# Designing a minibinder for the exodeoxyribonuclease 7 small subunit

The target is the exodeoxyribonuclease 7 small subunit from Bacillota.

Target sequence: MLLEVKMAGKSKGLEKSLEQLNDILSNLEKEDISLEESFVLYQEGMKLLKQCNESIDKVEKQLMILEEDGE

Starting binder: DDEEDEEDEEEKEKKKKIIKFIKRFFRKTLKRVRRNAIKFIKLLVKLKKAKKKGDPKGAKKIRRQLKKQKRILKYLLKDKEEEFDEEQEAVKKL

Co-folded model of the target and the binder:
């Protein structure tokens, strides 16, 4: 699994974002989390979701370059 | 300079509701995004293998699957960008 993900190389930013999102989810599940902590994690999580979207778009553009010359 | 205890029970209830909303929102959103992103990454690996083998028909099929998976991920993420702006303003008021 991890070696296969390494071979995809260009998805590395996406993988990093997914790991950070998982960490945010774990922190949000803490008991006695404060509103301030929840809000900070919310903002960070939304920022990471935006980064995921950008990473996916970047990978698709690279795939389209490999095919676009035909059409 | 007198910090009276204006933190009443109503405000504590609002804070708890906001925290619960945040937990529920991210649990659902992150789970769906993570699952679909993993599928996307697995397809990228398969594409690389197909190109290395010189299998153009296989690569084309996998690229089609990648476009479909990207569309799902964009849908899951697009609503969050708009919701993010609205939620950020609402949370600032609370």
């Amino acid at each position: 699994m991890l070696l296969e993900v390494k071979m995809a190389g260009k998805s590395k930013g996406l993988e990093k974002s997914l790991e950070q999102l998982n960490d945010i989810l774990s922190n949000l599940e803490k008991e006695d989390i404060s509103l301030e902590e929840s809000f900070v994690l919310y903002q960070e999580g939304m920022k990471l979701l935006k980064q995921c979207n950008e990473s996916i778009d970047k990978v698709e553009k690279q795939l389209m370059i490999l095919e676009e010359d035909g059409e | 300079d007198d910090e009276e205890d204006e933190e009443d029970e109503e405000e504590k209830e609002k804070k708890k509701k906001i925290i619960k909303f945040i937990k529920r929102f991210f649990r659902k959103t992150l789970k769906r995004v993570r699952r679909n992103a993993i599928k996307f990454i697995k397809l990228l690996v398969k594409l690389k293998k197909a190109k290395k083998k010189g299998d153009p028909k296989g690569a084309k099929k996998i690229r089609r699957q990648l476009k479909k998976q990207k569309r799902i991920l964009k849908y899951l993420l697009k609503d969050k960008e708009e919701e993010f702006d609205e939620e950020q303003e609402a949370v600032k008021k609370l």

Every structure and binding outcome here is computed rather than measured.

## Step 1

How does the starting binder, the initial template, respond to Ala37Met, Arg63Leu and Leu73Met?

It ranks lower, so the template stays. The original residues meet target Leu18, Glu67 and Ile56, respectively, and leucine cannot keep Arg63's salt bridge. The variant has no reliable pose, leaving the cause uncertain.

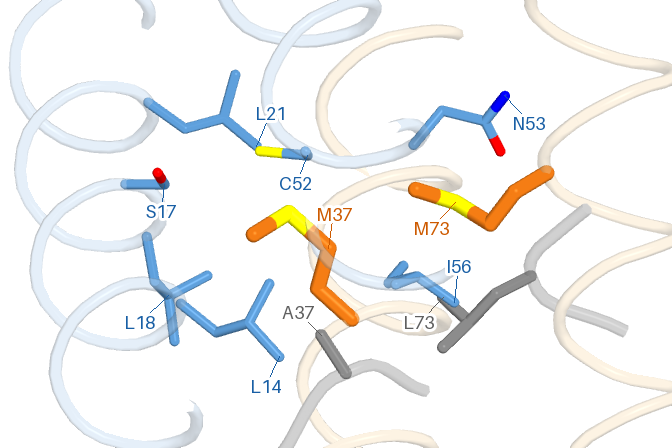
Ala37Met and Leu73Met near target Leu18 and Ile56, with old side chains gray, new ones orange and target residues blue. In every panel, a dashed line is a polar contact in that particular model; the text goes by what most predictions agree on, which may be fewer bonds.

## Step 2

What follows from Arg34Lys, Lys49Arg and Glu81Asp, which all conserve charge?

Predicted affinity holds level, and the template is unchanged. Lys34 packs against target Leu18 and hydrogen-bonds to Asn22, while Asp81 reaches target Met46. Contacts lost by binder Lys80 and Glu87 may offset these additions.

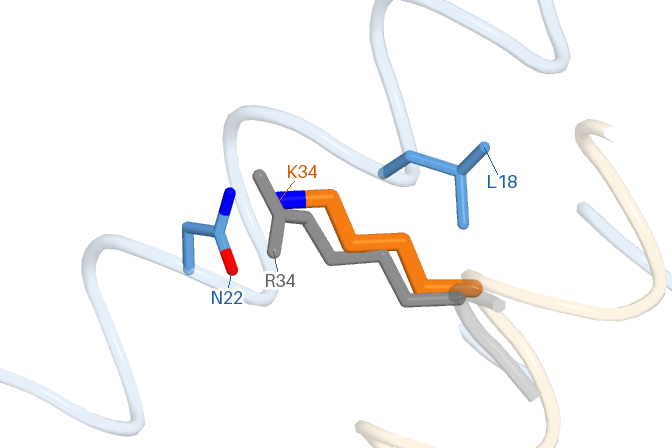
Arg34Lys beside target Leu18 and Asn22.

## Step 3

How does the template fare with Lys51Leu, Lys74Phe and Glu87Pro?

The modelled interaction gets weaker, and the swaps are dropped. Phenylalanine cannot reproduce Lys74's hydrogen bonds to target Asn53, and proline may disturb the binder's second helix. Without a dependable pose, both explanations remain guesses.

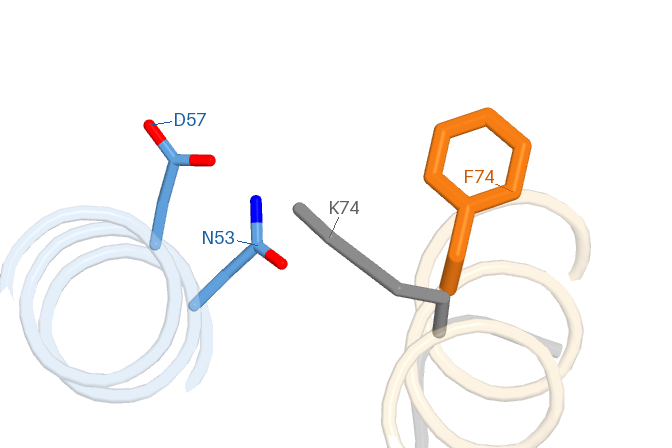
Lys74Phe near target Asn53 and Asp57.

## Step 4

What do Phe26Tyr, Lys49Leu and Lys80Arg do together?

They bring a predicted loss and are set aside. Phe26 lies against target Leu28, Tyr42, Gly45 and Met46, a largely nonpolar patch where an added hydroxyl could be costly. No trustworthy pose emerges to check this.

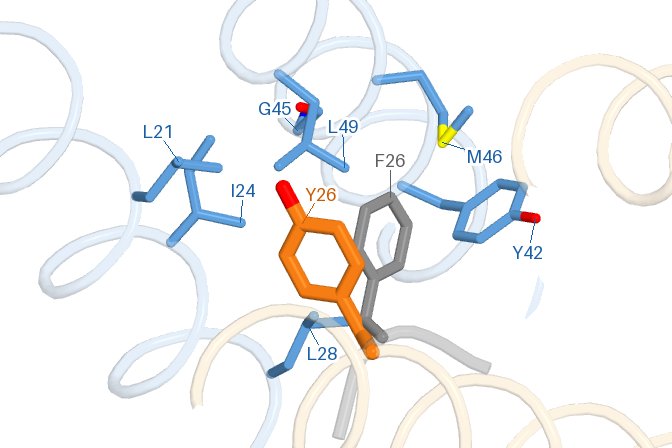
Phe26Tyr among target Leu28, Tyr42, Gly45 and Met46.

## Step 5

Where do Lys15Asp, Lys74Asn and Lys80Ile leave the design?

It ranks about the same, so the template stands. Asp15 still touches target Leu35, Asn74 still hydrogen-bonds to target Asn53, and Ile80 retains target Met46. These lysines appear replaceable in this pose.

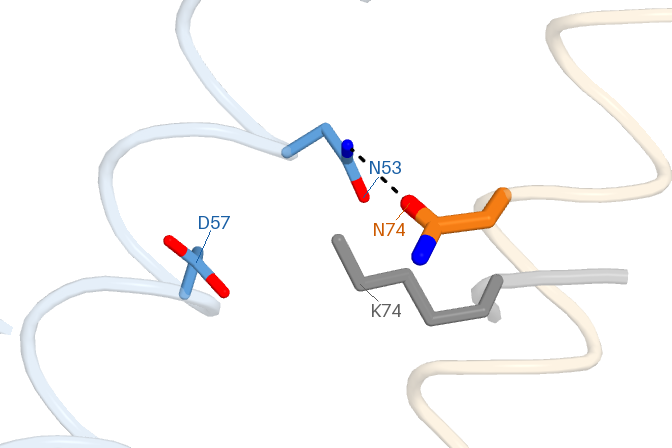
Lys74Asn near target Asn53 and Asp57.

## Step 6

What happens with Ile18Tyr, Arg27Ile and Phe40Met?

Predicted affinity rises sharply, making this the new template. Ile27, in the binder's first helix, trades a salt bridge with target Glu29 for packing against Leu28 and Glu29. Tyr18 leaves target Leu35, and Met40 keeps target Ile56 but not Val59.

The pose shifts, bringing binder Phe26 onto target Ser38 and Phe39. A better overall fit may explain the gain, but no single swap can be credited.

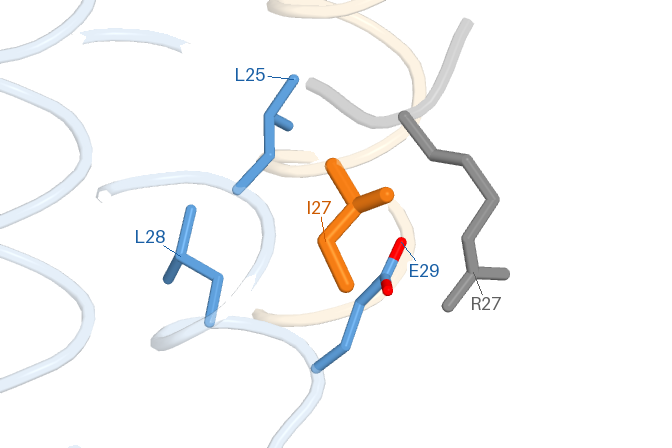
Arg27Ile beside target Leu25, Leu28 and Glu29.

## Step 7

How do Ala37Ile, Ile41Asp and Leu77Ile affect this template?

The modelled interaction gets stronger, and all three carry forward. Where Ala37 only grazed target Ile56, isoleucine packs against Cys52, Asn53 and Ile56, plausibly filling spare room. Asp41 retains only target Leu14 from a broader patch, and Ile77 moves from target Leu49 and Asn53 to Met46 and Lys50.

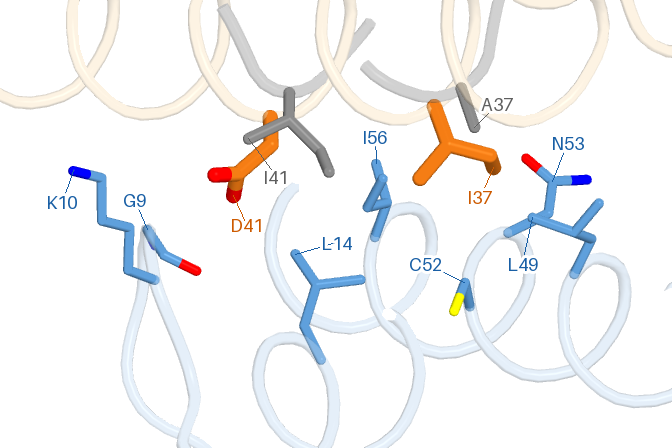
Ile41Asp and Ala37Ile with target Leu14, Cys52, Asn53 and Ile56.

## Step 8

What comes of Lys23Ser, Lys48Ile and Lys67Arg?

The result is a predicted gain and a new template. Ile48 packs against target Leu3 and Met7, nonpolar partners suited to it, whereas Lys48 merely brushed Leu63. Ser23 gives up a hydrogen bond to target Lys30's backbone, and position 67 still has no lasting contact.

Elsewhere, binder Ile19 gains target Ile33 and Ser34, and binder Lys52 pairs with target Glu4. Any of these additions could contribute.

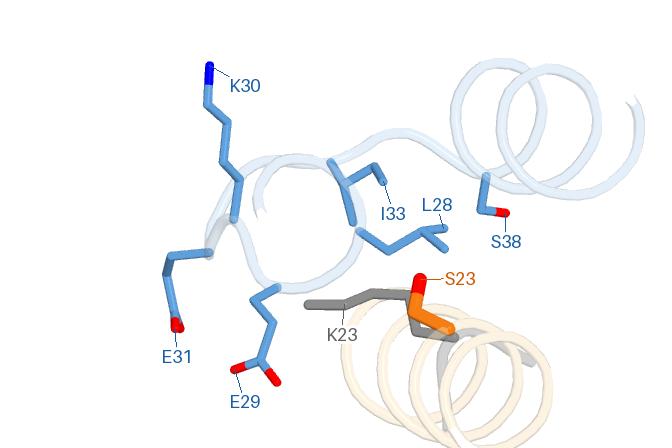
Lys23Ser near target Leu28, Lys30, Ile33 and Ser38.

## Step 9

Do Ile19Asn, Gln69Ile and Glu87Met change the picture?

The modelled interaction is about as strong as before, so the template remains. Asn19 keeps target Leu35 and hydrogen-bonds to Ile33's backbone, perhaps compensating for lost packing on that loop. Positions 69 and 87 hardly engage the target either way.

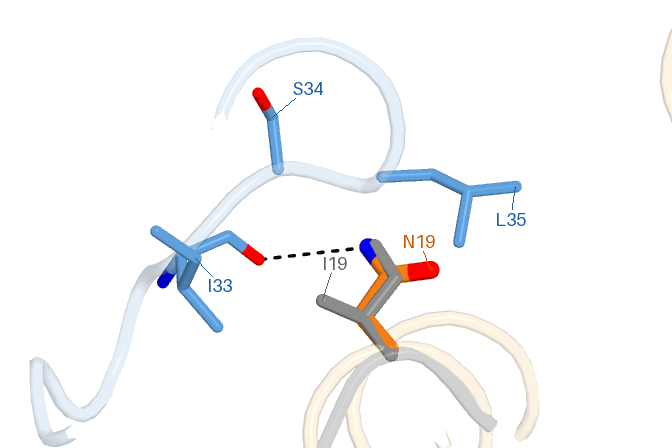
Ile19Asn beside target Ile33, Ser34 and Leu35.

## Step 10

What is the effect of Leu30Phe, Val45Lys and Lys51Ile?

Predicted affinity falls steeply, and the swaps are discarded. Leu30 sits against target Leu25, Tyr42, Gly45 and Met46. Phenylalanine spreads onto Leu21, Ile24, Leu28 and Leu49 but loses Met46, so its wider reach may mean a poorer fit. Lys45 gains a salt bridge with target Glu15, while Ile51 forfeits one with target Glu67.

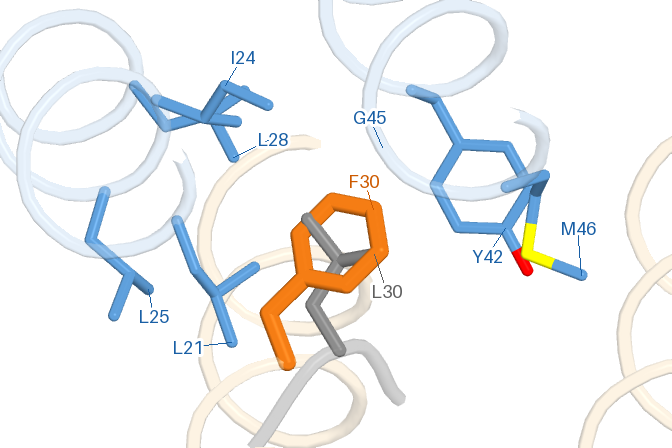
Leu30Phe among target Leu21, Leu25, Tyr42 and Met46.

## Step 11

How does the template take Thr29Ser, Leu30Tyr and Glu87Leu?

It ranks far lower with them, so none is kept. Thr29 and Leu30 both rest on target Tyr42. Serine offers less packing surface, and tyrosine may be too bulky at position 30, though the variant's pose is too uncertain to tell.

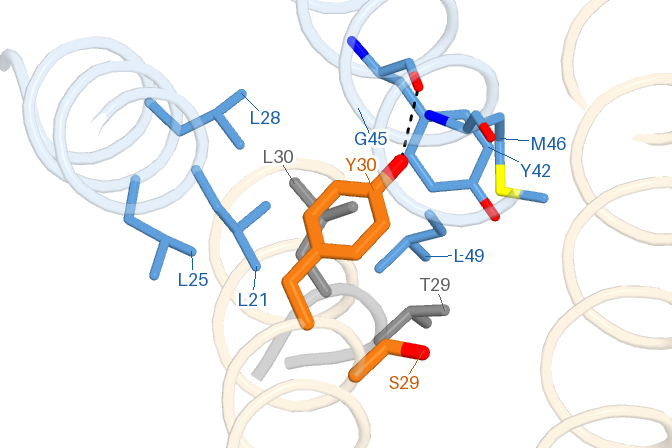
Leu30Tyr and Thr29Ser near target Leu25, Tyr42 and Met46.

## Step 12

What results from Phe26Gly, Lys31Trp and Lys80Arg?

A large predicted loss leaves the template in place. Phe26 spans target Leu28, Ser38, Phe39 and Tyr42, while glycine scarcely reaches Tyr42. Removing the ring probably leaves a gap and may loosen the helix. Trp31 keeps target Leu25, and Arg80 adds a hydrogen bond to target Tyr42, without rescuing the design.

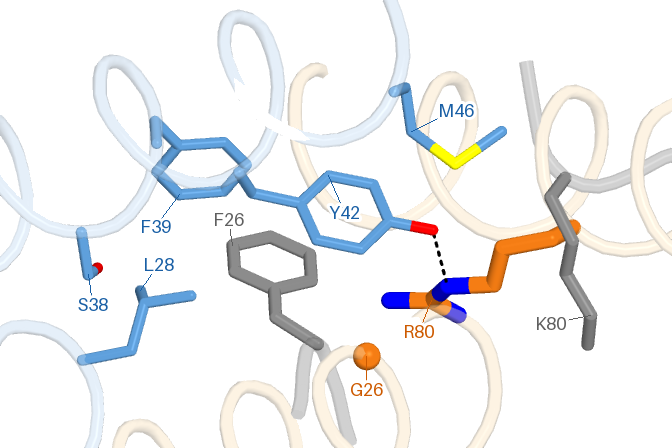
Phe26Gly and Lys80Arg with target Leu28, Phe39 and Tyr42.

## Step 13

Which way do Arg34Met, Lys51Arg and Gln88Asp move the design?

The modelled interaction gets much weaker, and the template is retained. Met34 preserves packing on target Leu18 and Leu21 but loses the hydrogen bond to Asn22, which lysine could make in step 2. Arg51 lacks the salt bridge with target Glu67 despite keeping its charge, and Asp88 stays on target Phe39. Binder Asp41 also loses a salt bridge with target Lys10, so missing polar contacts are a plausible cause.

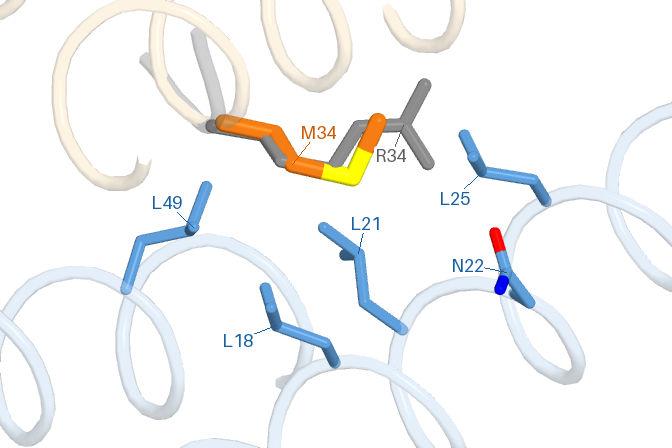
Arg34Met beside target Leu18, Leu21 and Asn22.

## Step 14

What do Leu30Val, Lys52Val and Arg63Thr bring?

Predicted affinity falls a long way, so they are left behind. The shorter Val30 keeps target Leu25 and Tyr42 but misses Gly45 and Met46. The other swaps remove salt bridges with target Glu4 and Glu67. Both packing and charge pairing could be responsible.

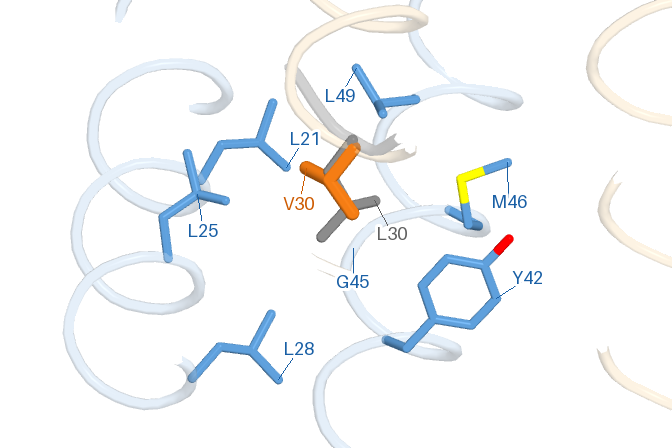
Leu30Val among target Leu25, Tyr42, Gly45 and Met46.

## Step 15

And if Leu30Val comes with Phe26Leu and Lys51Gln instead?

This design ranks far lower, and the template holds. Val30 again misses target Gly45 and Met46, Leu26 loses target Leu28, and neutral Gln51 loses target Glu67. Larger and smaller residues at position 30 have both accompanied steep losses, suggesting a leucine-sized site, although none was tested alone.

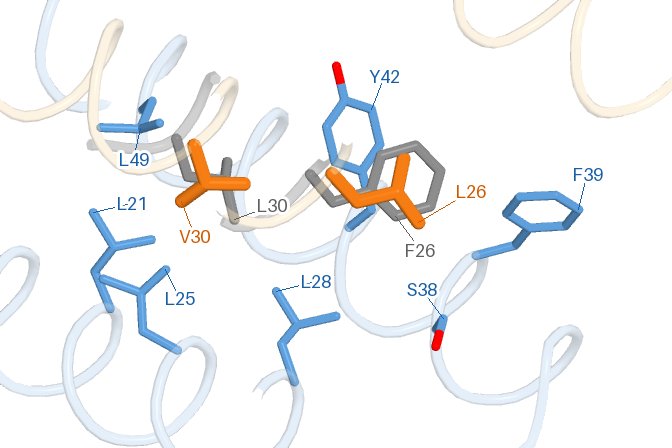
Leu30Val and Phe26Leu with target Leu25, Leu28, Phe39 and Tyr42.

## Step 16

How do Ile19Tyr, Val33Gln and Glu87Trp play out?

They give a large predicted loss and are not adopted. Tyr19 keeps target Leu35 but leaves Ile33 and Ser34, without the backbone hydrogen bond asparagine made. Gln33 loses target Met46 and puts a polar group against Leu49. These changes seem to outweigh Trp87's packing on target Phe39.

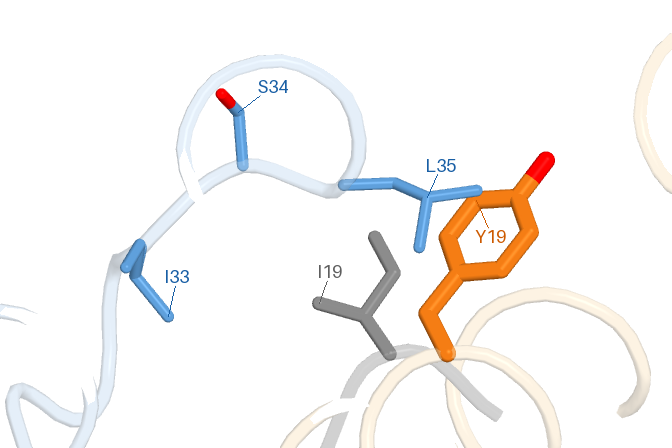
Ile19Tyr beside target Ile33, Ser34 and Leu35.

## Step 17

What happens under Lys16His, Ile37Thr and Lys70Tyr?

The modelled interaction gets far weaker, so the template stays. The pose shifts, with Thr37 facing target Leu14 and Leu18 instead of Cys52 and Asn53. His16 loses a salt bridge with target Asp32, and Tyr70 replaces those with target Asp57 and Glu60 by hydrogen bonds and packing. This acidic surface may prefer positive partners.

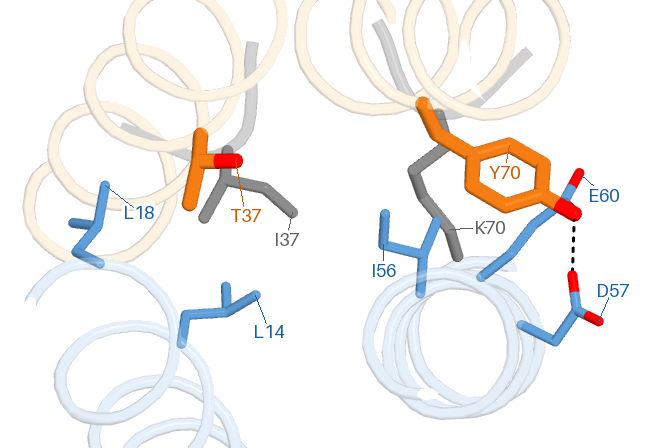
Lys70Tyr and Ile37Thr with target Leu14, Leu18, Asp57 and Glu60, the old binder laid onto the new pose.

## Step 18

How does the design fare with Leu73Ala, Lys80Met and Phe84Asn, all in its second helix?

Predicted affinity falls, and the swaps are dropped. Ala73 all but loses target Asn53, and Asn84 gives up target Phe39 and Gln43 while reaching Met46. Met80 packs on target Tyr42 and Met46, apparently too little to replace the lost nonpolar bulk.

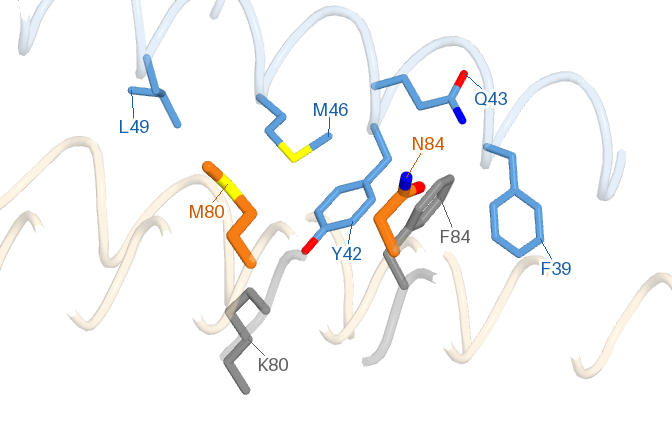
Phe84Asn and Lys80Met near target Phe39, Tyr42, Gln43 and Met46.

## What this target wants

The best design is the template from step 8, which carries the swaps of steps 6, 7 and 8. It ranks far higher than the start, and its interface is predicted with confidence.

Final binder: DDEEDEEDEEEKEKKKKYIKFISRFFIKTLKRVRRNIIKMDKLLVKLIKAKKKGDPKGAKKIRRQLRKQKRILKYLIKDKEEEFDEEQEAVKKL

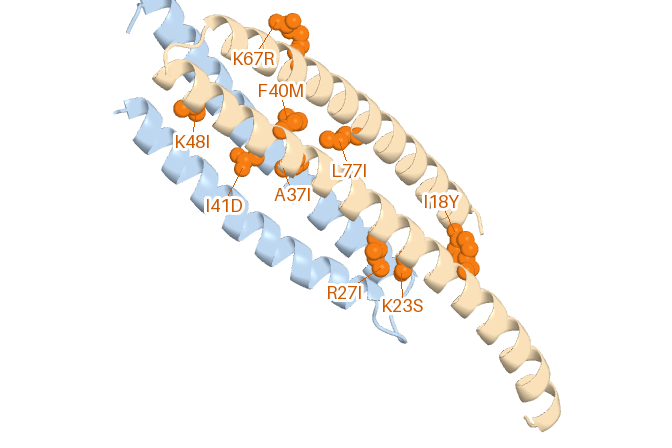
The final complex, with the target pale blue, the binder pale orange and side chains that differ from the start as orange spheres.

Because swaps came in groups, preferences at single positions are inferences. The predictions favor a nonpolar core along the binder's first helix. Phe26 provides a ring against target Phe39 and Tyr42, Leu30 fits against target Leu25, Gly45 and Met46, and Val33 meets target Met46 and Leu49. Isoleucine suits binder positions 27, 37 and 48, facing target Leu28, Cys52 and Met7, respectively. From the second helix, Phe84 adds aromatic packing on target Phe39 and Tyr42.

Around that core, the predictions favor matched charges: binder Lys16 with target Asp32, Lys52 with Glu4, Lys51 and Arg63 with Glu67, Lys70 with Asp57 and Glu60, and Asp41 with Lys10. Binder position 34 appears to need a long hydrogen-bond donor for target Asn22, while position 19 accepts isoleucine or asparagine.

They argue against resizing Leu30, replacing Phe26, putting polar side chains at binder positions 33, 37 or 84, and giving up the salt bridges at the edges, even in exchange for new contacts.